The target was a helix-turn-helix transcriptional regulator from Sphingomonadaceae. Its binding site spanned several helices and adjoining loops, mixing aromatic and aliphatic side chains with charged ones.

The target sequence was: MAGRARQLIARNVRALREARRMTQEDLAGEAEVDRSYISEIENAHFSVSADLVEKLADVFGVEIYEMFHPDTAENAKHASLG

The starting design was a 77-residue minibinder: MSERERMAERWKRAYPAILRSIREEGLDPEDFKEAAKLASRAAEALISGEISIEEFRERIREILELIEREMREARAR

Computed backbone of the complex, before any changes:
């Protein structure tokens, strides 16, 4: 079973991506990585490097620490229109 | 609550999740005390107005890079 931290990051990435109506391919293109890598992150199969976390945060327009925050996924769902 | 206070509180809430990641990689959070001190000081400095929001962002980036480096070095031992 994937660790809790990987699951938290996976949930945050998915929620932020969905709130912005991006496909995994859209996100991969913006972050300049392979789509399969995004899929593995969202399934909590990979630890995410500091560099990739920063790239994802930049794509989503959020502070880097939000990628690790326990409430980010829920907040993204409420803020999807903003 | 001010933007500075909100940012500092969000960082304080996020940092324990980073520590959990360290433990899940099989590493000892006690080996990351310098990063913990820097994390706490960054939050305090932002709230007090000692540093700008931009400098706070830079410190967080540096703390994450330090943690990643320390994790890499710990695995090599």
């Amino acid at each position: 079973m994937a660790g809790r931290a990987r699951q938290l990051i996976a949930r945050n990435v998915r929620a932020l991506r969905e709130a912005r109506r991006m496909t995994q391919e859209d996100l991969a293109g913006e972050a300049e990585v392979d789509r399969s890598y995004i899929s593995e992150i969202e399934n909590a199969h990979f630890s995410v490097s500091a560099d990739l976390v920063e790239k994802l945060a930049d794509v989503f327009g959020v502070e880097i620490y939000e990628m690790f925050h326990p409430d980010t996924a829920e907040n993204a769902k409420h803020a999807s229109l903003g | 609550m001010s933007e500075r206070e909100r940012m500092a509180e969000r960082w304080k809430r996020a940092y324990p999740a980073i520590l959990r990641s360290i433990r899940e990689e099989g590493l000892d959070p006690e080996d990351f005390k310098e990063a913990a001190k820097l994390a706490s000081r960054a939050a305090e400095a932002l709230i007090s107005g000692e540093i700008s929001i931009e400098e706070f962002r830079e410190r967080i980036r540096e703390i994450l890079e330090l943690i990643e480096r320390e994790m890499r070095e710990a695995r090599a031992r």

All structures and changes in binding described here were computed with a model, and none was measured.

Initially, binder helix 1 ran from target E63, past Y65, F68 and H69, to the target's N-terminal residues. Binder helix 3 met target E54, E63, I64, Y65 and F68. Each variant was made from the best binder so far, the incumbent, and compared with it.

The first variant was R13M/R57K. Binder R13 had rested against target H69 and formed a salt bridge with D71, while R57 had paired with target E63. Computed binding fell sharply. M13 still touched H69 but lost the bridge, and K57 kept its pairing. Position 13 may have preferred a polar side chain, though the lysine could also have contributed.

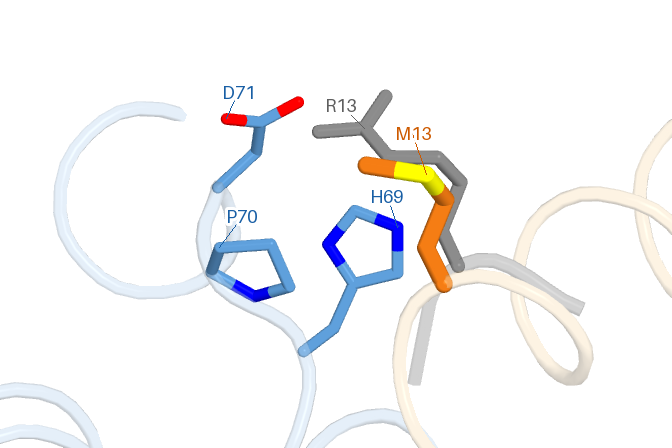
R13M beside target H69 and D71, with the old side chain gray, the new one orange and target residues blue. The close-ups each come from a single predicted structure, whose polar contacts are dashed; the discussion ignores those that don't recur across predictions.

In E24D/F56H, the original glutamate had hydrogen-bonded to the backbone of target R4 and A5, and the phenylalanine had only grazed target Y65. Predicted binding was far weaker. The binder could not be placed reliably, so its new contacts were unknown. Aspartate may have been too short, or histidine may have disturbed the binder's own packing.

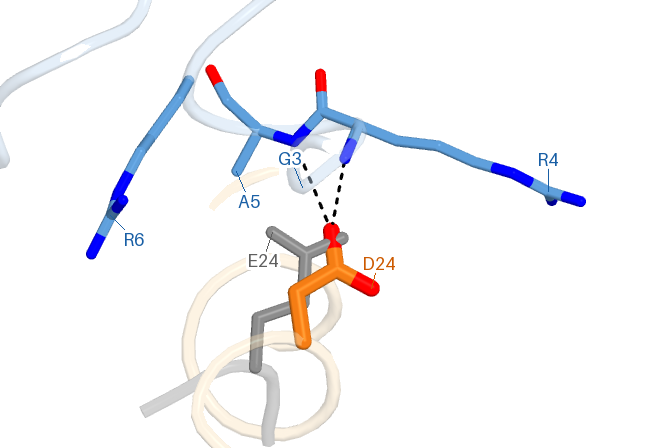
E24D near target G3, R4, A5 and R6.

R13L/R57I put aliphatic residues in place of the arginines paired with target D71 and E63. Computed binding went down steeply, leaving no dependable pose. Neither new side chain could form a hydrogen bond or salt bridge, which plausibly suited these polar surroundings poorly.

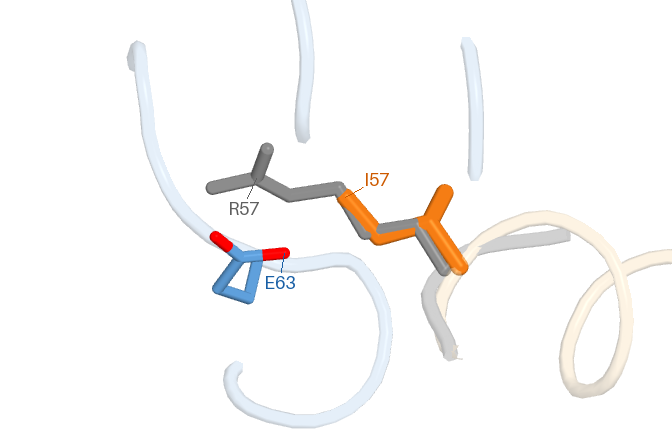
R57I beside target E63, with the variant overlaid on the incumbent's pose.

W11L/F56I replaced two aromatics near target Y65, which W11 had leaned on and F56 had brushed. The result was much weaker predicted binding and an uncertain placement. Smaller side chains may have left gaps against Y65 or within the binder.

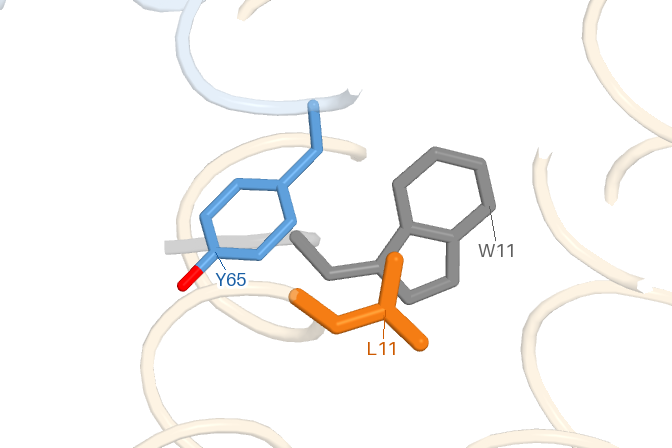
W11L next to target Y65.

E24R/R61H changed the glutamate at the backbone of target R4 and A5, along with the arginine bridging to target E54. Computed binding dropped heavily, and no convincing complex emerged. A positive charge near target R4 was probably unwelcome, and a short, mostly neutral histidine was unlikely to preserve the bridge.

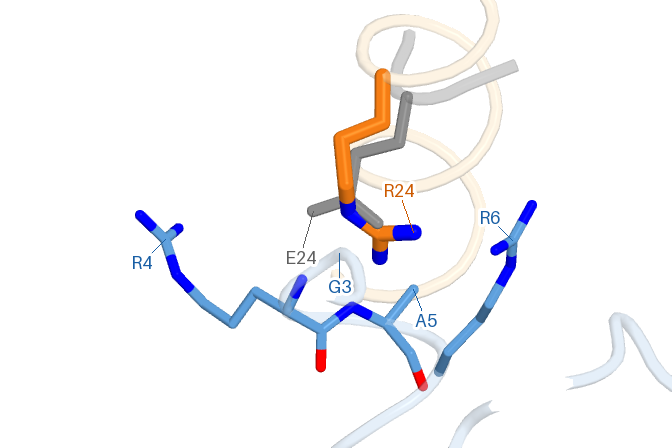
E24R near target R4 and A5, with the variant superimposed on the incumbent's pose.

Before M7I/E25R, binder M7 had lain against target E63 and Y65, while E25 had paired with target R6 and hydrogen-bonded to S47. Predicted binding became far weaker, with no trustworthy structure to inspect. Repulsion between the new arginine and target R6 was one possible cause.

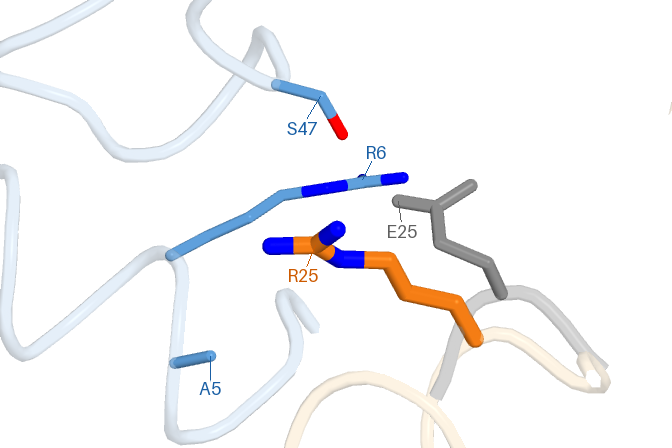
E25R near target R6 and S47, with the variant overlaid on the incumbent's pose.

M7I/P16S altered the same methionine beside target E63 and Y65, plus a proline with no lasting target contact. Computed binding was essentially unchanged, and the incumbent stayed. I7 touched only Y65, and binder E24 lost its contact with target G3 and its hydrogen bond to A5. Isoleucine thus seemed tolerable, casting suspicion on E25R in the preceding variant.

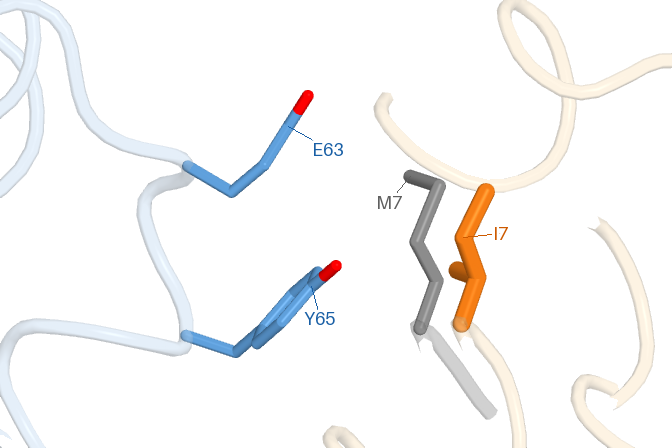
M7I beside target E63 and Y65.

R10Y/S21Y introduced two tyrosines. Binder R10 had lain along target Y65, bridged to E66 and hydrogen-bonded to H69, whereas S21 had just reached target A5. Predicted binding was weaker. Y10 kept the packing and hydrogen-bonded to target N75, Y21 met target A5 and S47, and binder E65 came near the like-charged target E54. The additions apparently did not repay the loss of arginine's polar interactions.

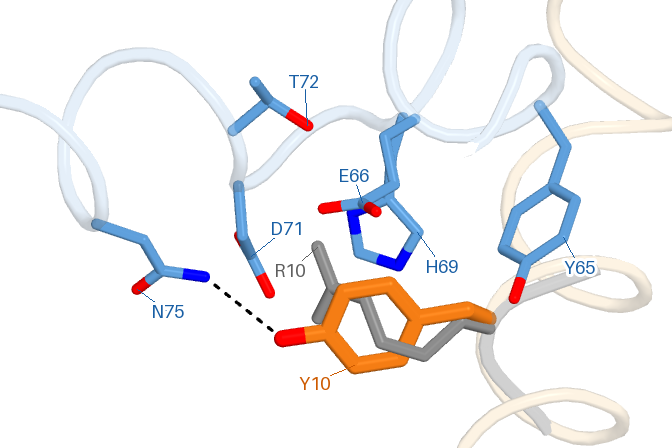
R10Y among target Y65, E66, H69 and N75.

A14S/E24R changed an alanine nestled among target Y65, F68 and H69, and the glutamate bonded to the target's N-terminal backbone. There was a large fall in computed binding, and the pose was unresolved. A hydroxyl may have fitted the aromatic patch badly, but the charge reversal at position 24 could have sufficed.

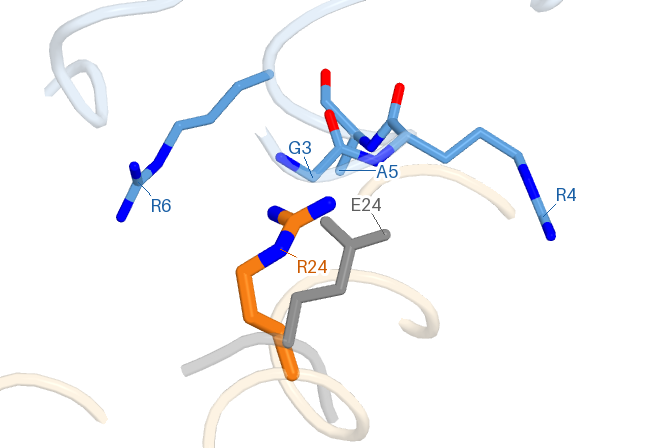
E24R beside target R4, A5 and R6, with the variant laid over the incumbent's pose.

R10V/E24Q neutralized both the arginine that engaged target E66 and H69 and the glutamate at target R4 and A5. Predicted binding was much weaker, without a reliable pose. Valine lacked arginine's reach, and glutamine kept glutamate's length without its charge, so either loss might have mattered.

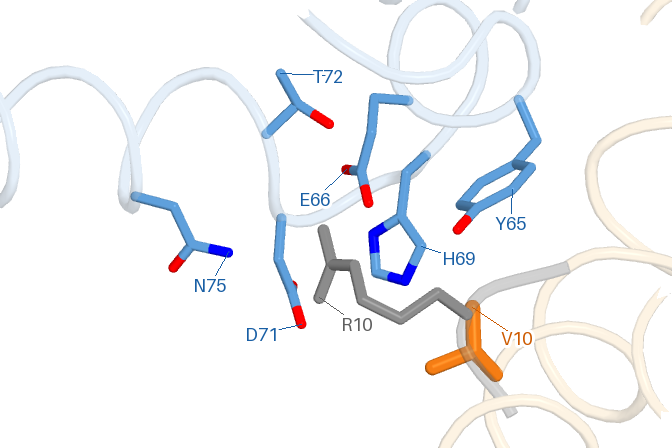
R10V near target Y65, E66 and H69, with the variant placed on the incumbent's pose.

R13E/Y15F reversed the charge beside target H69 and D71 and removed a hydroxyl from a residue with no persistent target contact. Computed binding went up, and both edits entered the incumbent. E13 touched H69 and hydrogen-bonded to it, despite lying near the negative D71, while F15 remained out of contact. The new bond may have outweighed the repulsion, or F15 may have helped the binder's fold. The original salt bridge was evidently dispensable in this variant.

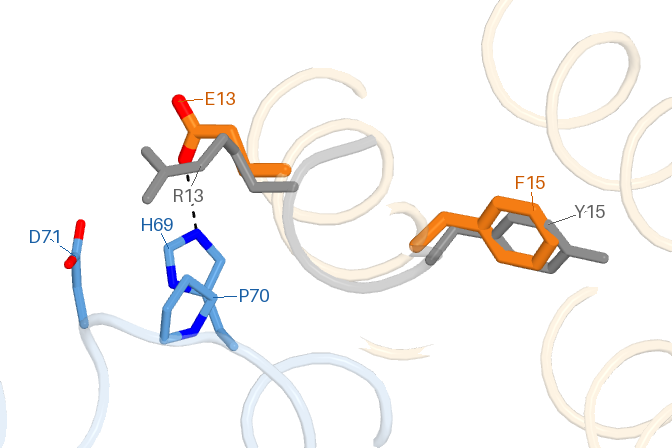
R13E/Y15F with target H69, P70 and D71.

R10E/A17L replaced the partner of target E66 and H69 and enlarged an alanine that had skimmed target L8, F68 and P70. Predicted binding weakened greatly, and the binder found no clear placement. Glutamate probably repelled E66, and leucine may have crowded the interface.

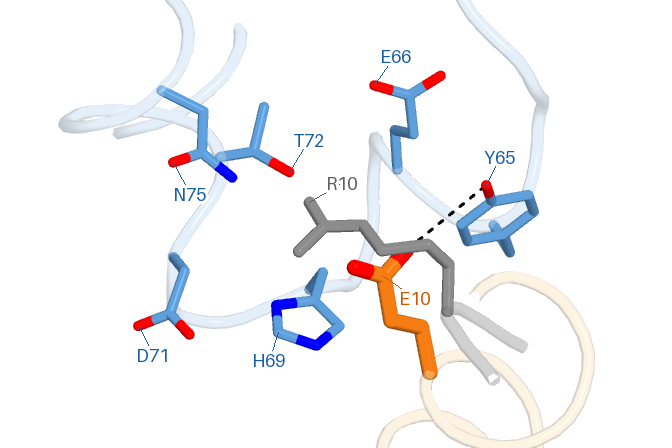
R10E among target Y65, E66 and H69.

P16S/L64Y changed the noncontacting proline and a helix 3 leucine that, in this incumbent, touched only target F68. Predicted binding was stronger, making this variant the incumbent. Y64 reached target I9, V48, A50, V53 and F68 and hydrogen-bonded to the V48 backbone, while S16 made no steady contact. Binder W11, A17 and S21 gained packing against target F68, P70 and R4, respectively, and binder R61 lost its packing on target E54. Although the edits were not separated, the likeliest explanation was that tyrosine filled a hydrophobic pocket while finding a partner for its hydroxyl.

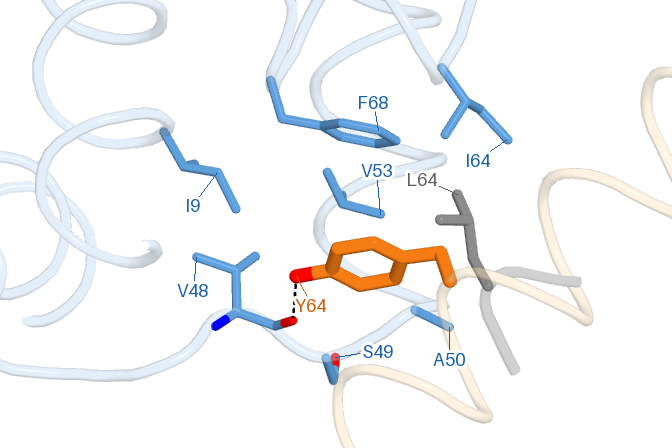
L64Y among target I9, V48, A50, V53 and F68.

For R20K/S21N, the old arginine by then had no stable target contact, and the serine sat against target R4 and A5. Computed binding went down. K20 was likewise unengaged, while N21 touched R4 and hydrogen-bonded to its backbone but lost A5. Binder E13 also ceased to lie near target D71. The contacts did not clearly explain the decline, though asparagine may have been too bulky.

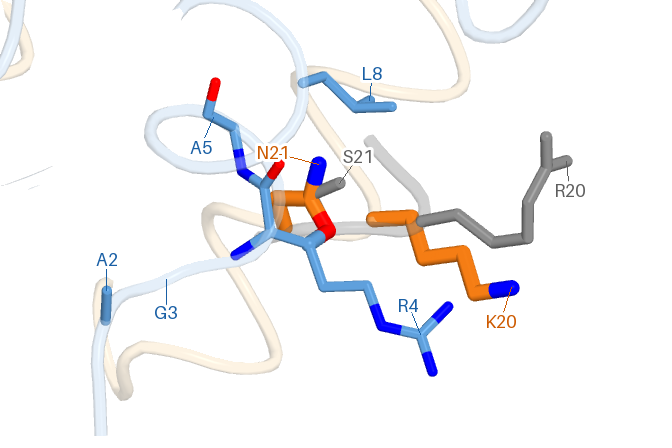
R20K/S21N near target R4, A5 and L8.

M7R/E25L replaced a methionine resting on target E63 and a glutamate that now only brushed target R4 and A5. The variant had weaker predicted binding. It adopted a different pose, with R7 disengaged and L25 against target F68. The leucine may have drawn the binder toward hydrophobic surface at the expense of its earlier fit.

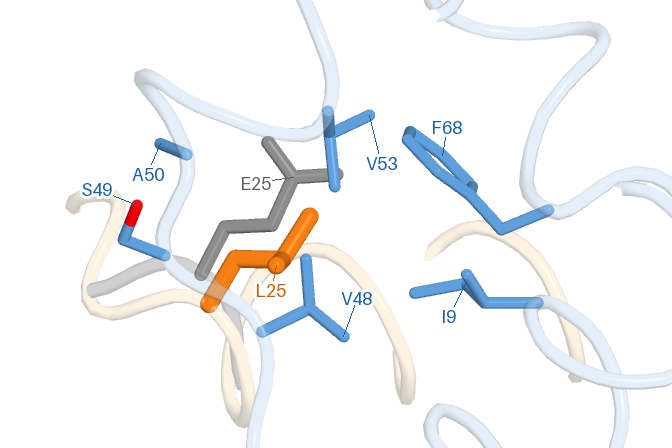
E25L near target I9, V48 and F68, with the old binder overlaid on the new pose.

S21A/E25D trimmed two side chains at target R4 and A5, where the serine had packed and the glutamate had made glancing contact. Computed binding rose, and both edits were kept. A21 preserved the packing, while D25 lay against target A2, G3 and R4 and hydrogen-bonded to the backbone of G3, R4 and A5. Binder E68 gained contact with target S47 and S49, while binder R61 and M71 lost target A50 and A5, respectively. Aspartate plausibly capped the exposed amides at the start of the target helix, perhaps helped by the small alanine nearby.

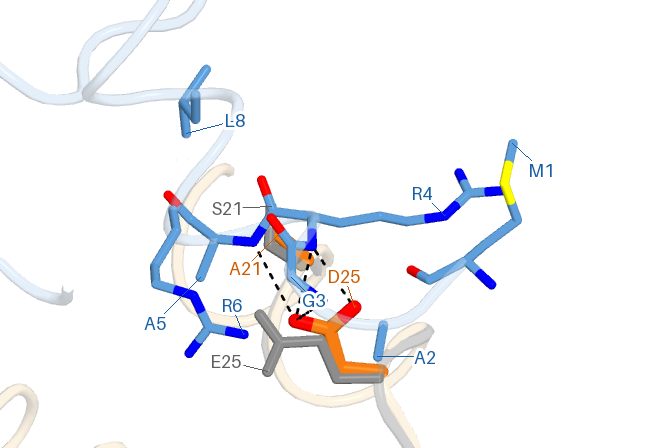
S21A/E25D beside target A2, G3, R4 and A5.

That variant was the best overall, carrying R13E/Y15F/P16S/S21A/E25D/L64Y, with a confidently modelled interface and far stronger predicted binding than the start.

Its sequence was: MSERERMAERWKEAFSAILRAIREDGLDPEDFKEAAKLASRAAEALISGEISIEEFRERIREIYELIEREMREARAR

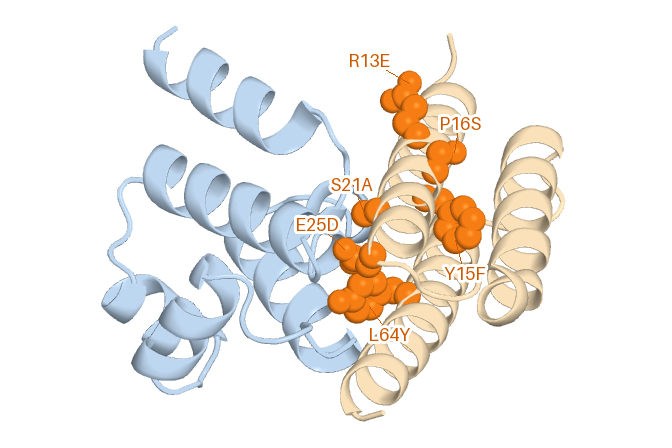
The final complex, with the target pale blue, the binder pale orange and side chains that differ from the start as orange spheres.

The predictions favored a binder that covered target Y65 and F68 with nonpolar residues, here W11, A14, I18 and I60, and extended a tyrosine from position 64 toward target I9, V48 and V53. Around this core, they favored binder arginines at 10, 57 and 61, facing target E66, E63 and the D51 and E54 pair, respectively, and a hydrogen-bonding glutamate at 13 beside target H69. At the target's N-terminus, the preferred arrangement was a small binder residue at 21, glutamate at 24 paired with target R4, and aspartate at 25 accepting backbone hydrogen bonds.

Predicted binding was weaker in variants that replaced binder R10 or E24, shrank W11, enlarged positions 14, 17 or 21, made position 13 hydrophobic, or removed the acid at 25. Because the edits came in pairs, these preferences for individual positions remained inferences.